Student: Which surface of the target does this nanobody cover?

Tutor: A patch of helices and adjoining loops on a PH domain-containing protein from Brevibacillus, where hydrophobic side chains lie among acidic ones. All structures and binding effects here are computed, not measured.

Student: The target sequence is: MTKKLSREEIIDTIDKILLAEGTDEEEDLWLEQLSISVPYYQEIYRIIATSTEDLTAEEILDKAKANHKPIIL

The starting nanobody is: QLQLVESGGGLVQAGGSLRLSCTASGSATDMGWFRQGPGKEREFVAYIFKKTGMKYYADSVKGRFTISRDNAKNTLYLQMNSLKSEDTAVYYCAAAVYSRGEHYNVWGKGTRVTVSS

T29N: keep or toss, binding-wise?

Tutor: Toss; predicted binding worsens. Binder Thr29 has no stable contact with the target, and the Asn29 candidate cannot be placed reliably, so the contacts don't explain the loss.

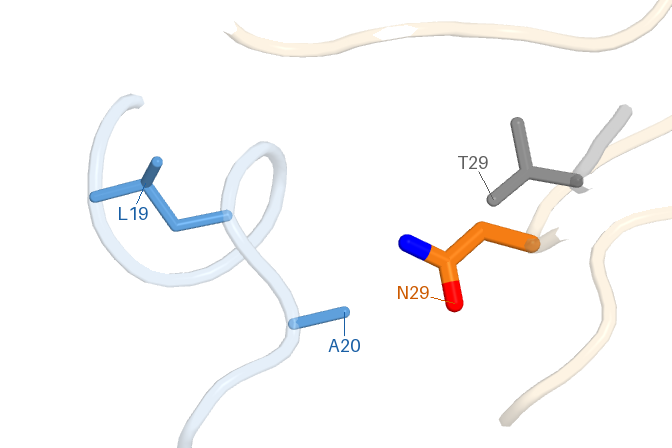
T29N beside target Leu19 and Ala20, with the old side chain gray, the new one orange and target residues blue. Throughout, dashed lines are the polar contacts of just the one model drawn; the discussion ignores those that don't recur across predictions.

Student: I only have budget for candidates expected to improve binding. Does Y56R/Y98R qualify?

Tutor: It doesn't; predicted binding falls sharply. Binder Tyr56 rests against target Arg46 and Ala49, while binder Tyr98 covers target Leu18, Leu19 and Ile48. With both arginines, no dependable complex emerges. Charge probably suits these spots poorly, though neither substitution can be blamed alone.

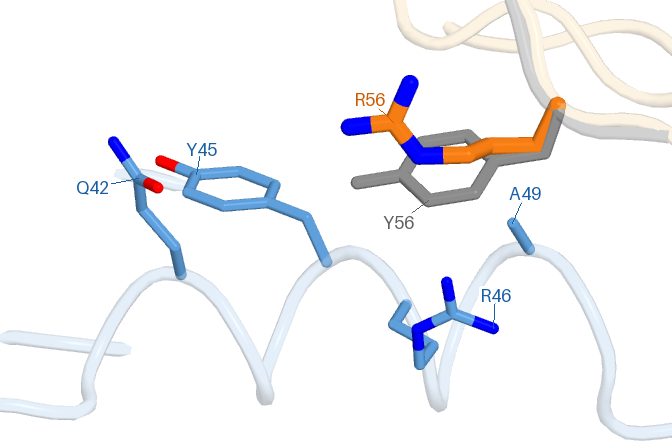
Y56R laid onto the baseline's pose, with target Gln42, Tyr45, Arg46 and Ala49.

Student: Is it true that K55I/H103F would leave binding unaffected?

Tutor: No, predicted binding rises, making this the baseline. Binder position 55 makes no lasting contact either way. Binder Phe103 keeps histidine's contact with target Ile48 and its backbone hydrogen bond with target Leu55, and adds packing against that leucine. A more hydrophobic ring plausibly fits better, but the substitutions come together.

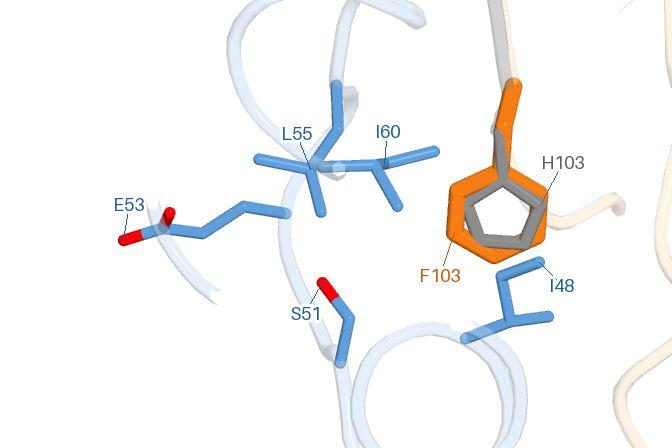
H103F with target Ile48, Ser51, Glu53, Leu55 and Ile60.

Student: F49Y: keep or toss?

Tutor: Toss; modelled binding is far worse. Binder Phe49 nestles against target Tyr45, Ile48 and Ala49, whereas tyrosine leaves the nanobody's placement uncertain. The added hydroxyl may lack room or a polar partner.

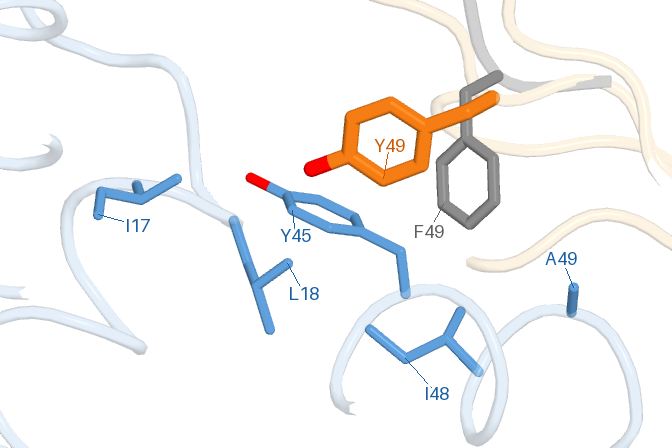
F49Y laid onto the baseline's pose, with target Ile17, Leu18, Tyr45, Ile48 and Ala49.

Student: Does T29N/E102I earn a place in my budget?

Tutor: It does; predicted binding goes up, and both substitutions join the baseline. Binder Glu102 only grazes target Asp15, Leu55 and Thr56, whereas isoleucine settles against target Asp54. Removing a negative charge near these aspartates may help. Binder Asn29, unfavorable alone earlier, now brushes target Leu18 and Ala20.

Elsewhere, binder Lys51 gains a hydrogen bond to the backbone of target Gly22. Binder Tyr98 leaves target Ile48 and gains packing and a hydrogen bond with target Asp15. Binder Gly101 loses its hydrogen bonds to target Asp15 and Ala57.

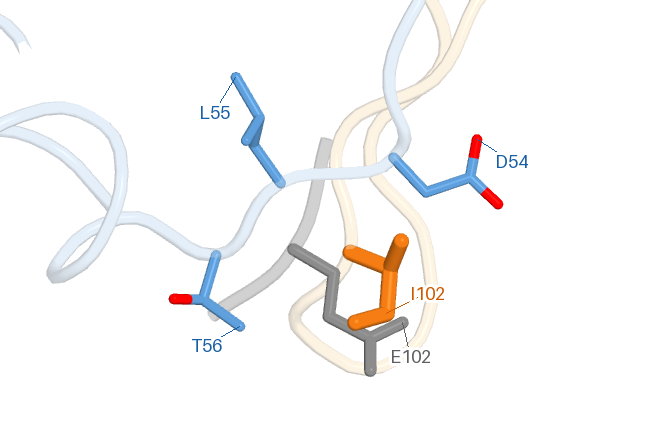
E102I with target Asp54, Leu55 and Thr56.

Student: Would F49H leave binding unaffected?

Tutor: No, it is predicted to drop steeply. Phenylalanine's packing against target Tyr45, Ile48 and Ala49 gives way to an unreliable complex. Both histidine and tyrosine add polarity, suggesting that this spot wants a nonpolar ring.

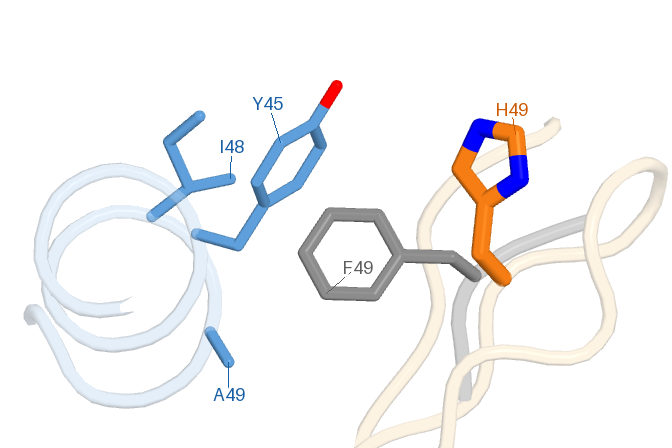
F49H laid onto the baseline's pose, with target Tyr45, Ile48 and Ala49.

Student: Y98F: keep or toss?

Tutor: Either; predicted binding is about the same, so the baseline retains Tyr98. Phenylalanine still covers target Asp15, Leu18 and Leu19. The hydrogen bond to that aspartate disappears, as does the one from binder Lys51 to target Gly22, so the ring seems to matter more than the hydroxyl.

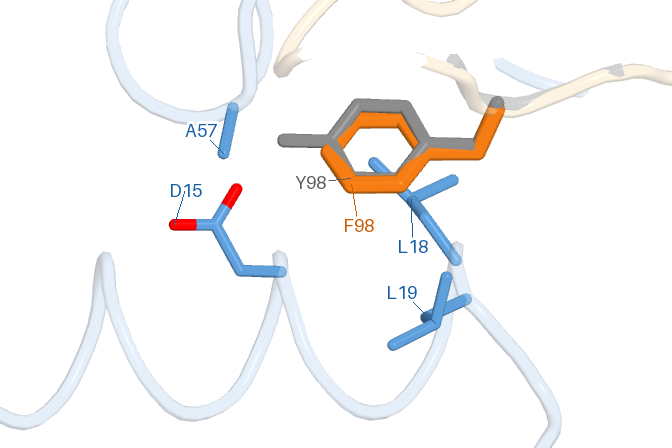
Y98F with target Asp15, Leu18, Leu19 and Ala57.

Student: Does Y47I/F103H qualify as an improvement?

Tutor: It doesn't; computed binding goes down a long way. Binder Ile47 still touches target Ala49, and binder His103 preserves the contacts with target Leu18, Ile48 and Leu55. However, binder Phe34 loses target Ser51, and binder Tyr56 loses target Ala49. The interface may loosen, but each substitution's share is unclear.

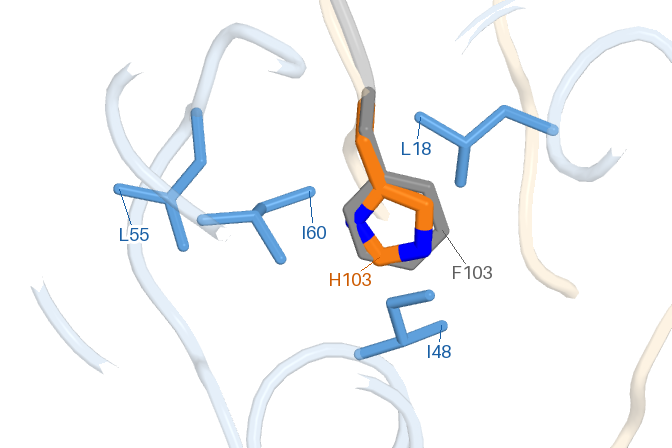
F103H with target Leu18, Ile48, Leu55 and Ile60.

Student: Is it true that I102Q would make no difference?

Tutor: No, predicted binding drops. Binder Ile102 sits against target Asp54, while glutamine merely skims target Asp54, Leu55 and Thr56. Binder Phe34 also loses target Ser51. Since glutamine is uncharged too, isoleucine's packing probably contributes something beyond removing glutamate's charge.

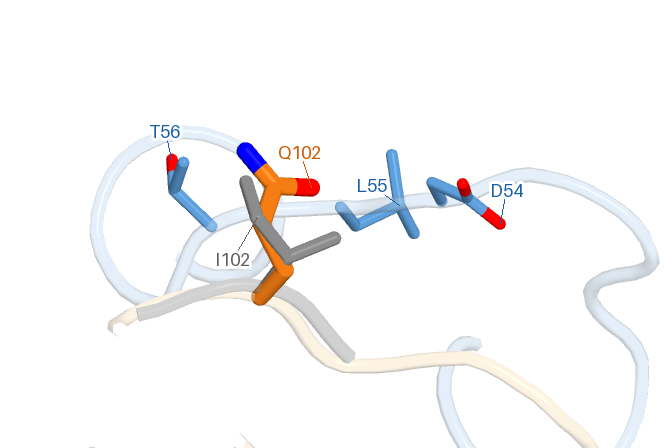
I102Q with target Asp54, Leu55 and Thr56.

Student: Y47R: keep or toss, binding-wise?

Tutor: Keep; predicted binding improves, and this becomes the baseline. Binder Arg47 lies against target Ala49 as tyrosine does, and adds a hydrogen bond to that residue's backbone. Arginine's long, flexible chain can pack while its tip donates to a carbonyl, which likely explains the gain.

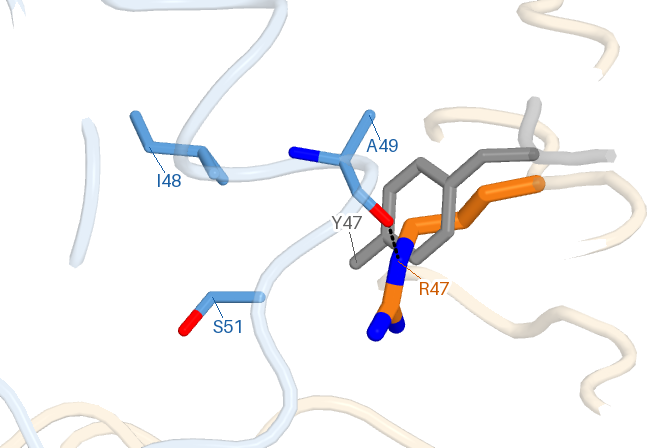
Y47R with target Ile48, Ala49 and Ser51.

Student: Is N29D worth some of my budget?

Tutor: It isn't; modelled binding is essentially flat. Binder Asn29 only brushes target Leu19 and Ala20, and aspartate makes no persistent contact, so there seems little to lose. Asparagine stays.

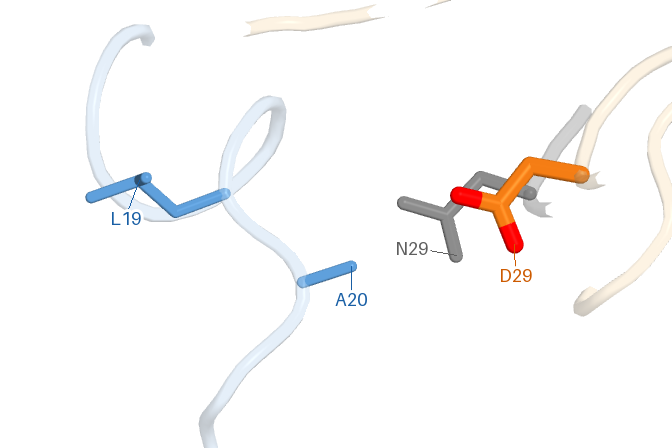
N29D with target Leu19 and Ala20.

Student: Would Y56I leave binding unaffected?

Tutor: Yes, essentially, in the prediction. Binder Tyr56 contacts target Tyr45, Arg46 and Ala49, and isoleucine gives up only the arginine. A smaller hydrophobic side chain apparently suffices, though the baseline keeps tyrosine.

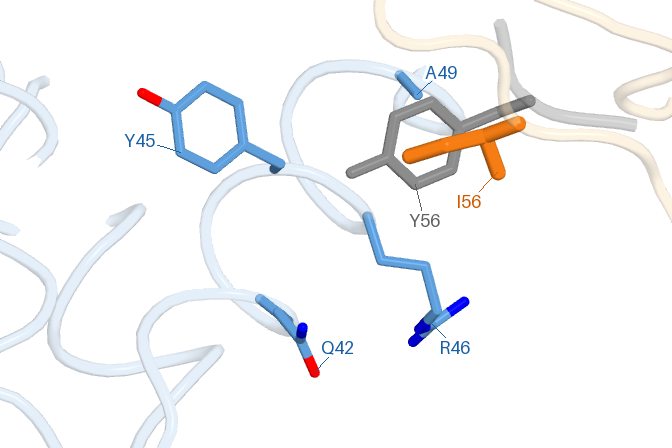
Y56I with target Gln42, Tyr45, Arg46 and Ala49.

Student: G101L/F103R: keep or toss?

Tutor: Toss; predicted binding worsens greatly, with no trustworthy bound arrangement. In the baseline, Gly101 lightly touches target Leu55, Thr56 and Ala57, while binder Phe103 packs against target Leu18 and Ile48. Leucine may crowd the binder's loop, arginine may put charge on a hydrophobic patch, or both.

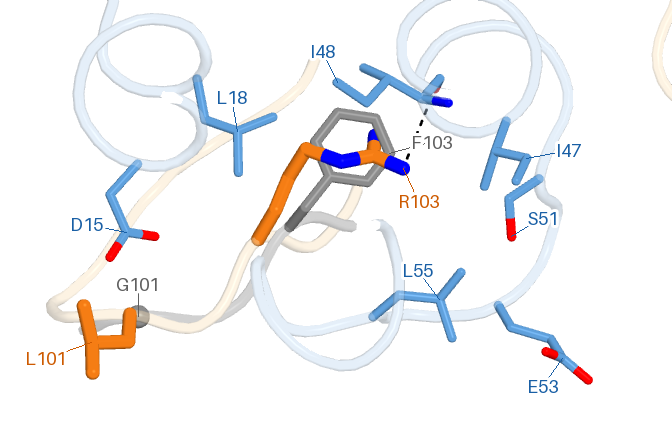
G101L/F103R with target Asp15, Leu18, Ile47, Ile48, Ser51, Glu53 and Leu55.

Student: Does N29F/G101T qualify for the budget?

Tutor: It doesn't; expected binding is much weaker, and the nanobody finds no convincing placement. Binder Asn29 and Gly101 both touch the target only faintly, so lost contacts explain little. The loop may need glycine's small size or flexibility, but the bulky phenylalanine could also be responsible.

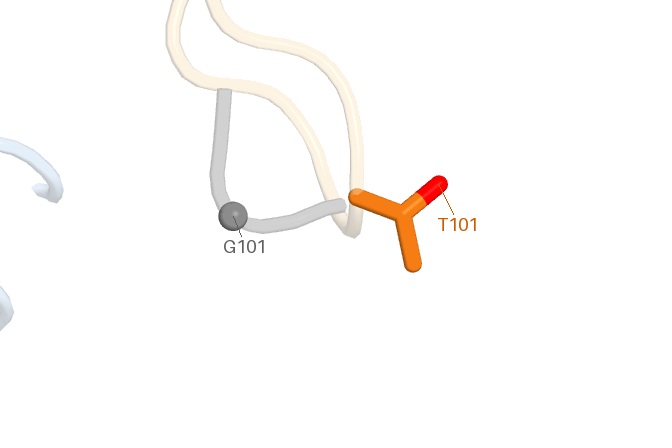
G101T laid onto the baseline's pose, with no target residue close enough to draw.

Student: Is it true that F49Y/M54V would leave binding unchanged?

Tutor: No, predicted binding falls heavily. Binder Phe49 contacts target Tyr45, Ile48 and Ala49, and binder Met54 leans on that same tyrosine. In the candidate, the nanobody shifts and neither replacement holds a contact. F49Y alone is already damaging, so this says little about valine.

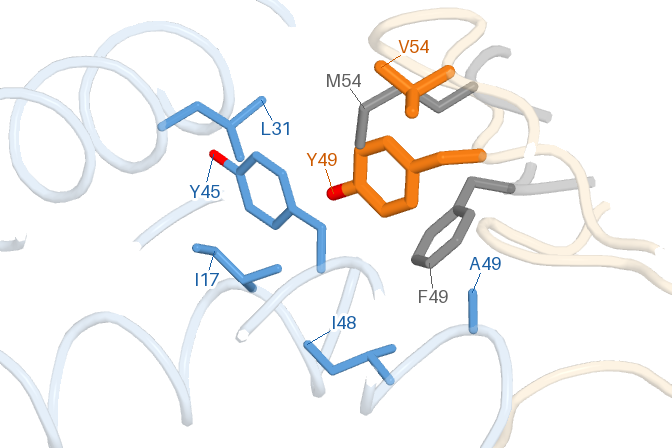
F49Y/M54V with target Ile17, Leu31, Tyr45, Ile48 and Ala49.

Student: G101D/I102R: keep or toss?

Tutor: Toss; computed binding worsens. Binder Arg102 retains the packing against target Asp54 and adds a hydrogen bond to its backbone. Binder Asp101 keeps glycine's faint contacts but also approaches target Asp15. Repulsion there might outweigh the new bond, although the two substitutions' effects cannot be separated.

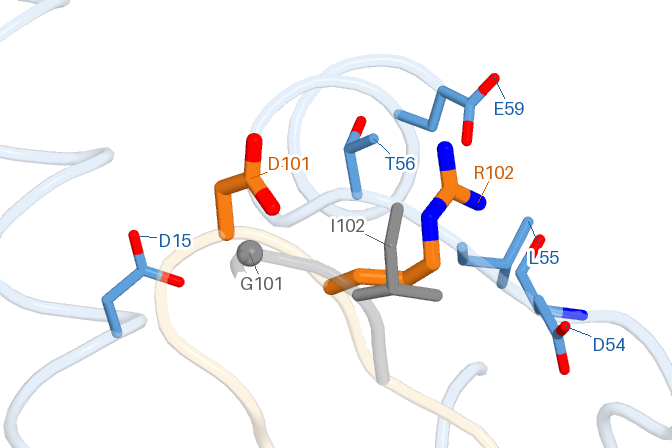
G101D/I102R with target Asp15, Asp54, Leu55, Thr56 and Glu59.

Student: Which candidate is best overall?

Tutor: The one carrying T29N/Y47R/K55I/E102I/H103F. It is predicted to bind far better than the start, with moderate confidence in the modelled interface.

Its sequence is: QLQLVESGGGLVQAGGSLRLSCTASGSANDMGWFRQGPGKEREFVARIFKKTGMIYYADSVKGRFTISRDNAKNTLYLQMNSLKSEDTAVYYCAAAVYSRGIFYNVWGKGTRVTVSS

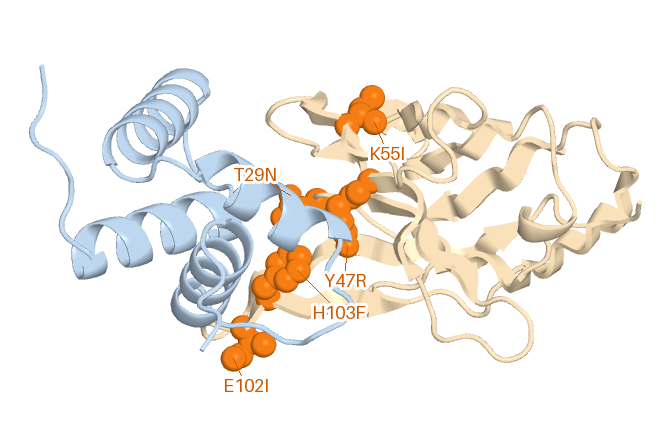
The whole final complex, with the target pale blue, the binder pale orange and side chains that differ from the start as orange spheres.

Student: So what does this target want from a binder?

Tutor: The predictions favor hydrophobic cover over target Tyr45, Ile48 and Ala49, centered on binder Phe49 and flanked by Met54 and either tyrosine or isoleucine at binder position 56. Binder Phe34 and Phe44 extend that cover around target Thr50. They also favor tyrosine or phenylalanine at binder position 98 over target Leu18 and Leu19, binder Ile102 against target Asp54, and binder Phe103 against target Leu18 and Ile48. Hydrogen bonds accompany this packing, from binder Arg47 to the backbone of target Ala49, and between the backbones of binder Phe103 and target Leu55.

They disfavor more polar rings at binder position 49 and glutamine at 102. Replacing binder Gly101, putting histidine or arginine at 103, and placing arginines at both 56 and 98 also look best avoided, though that evidence comes only from paired substitutions.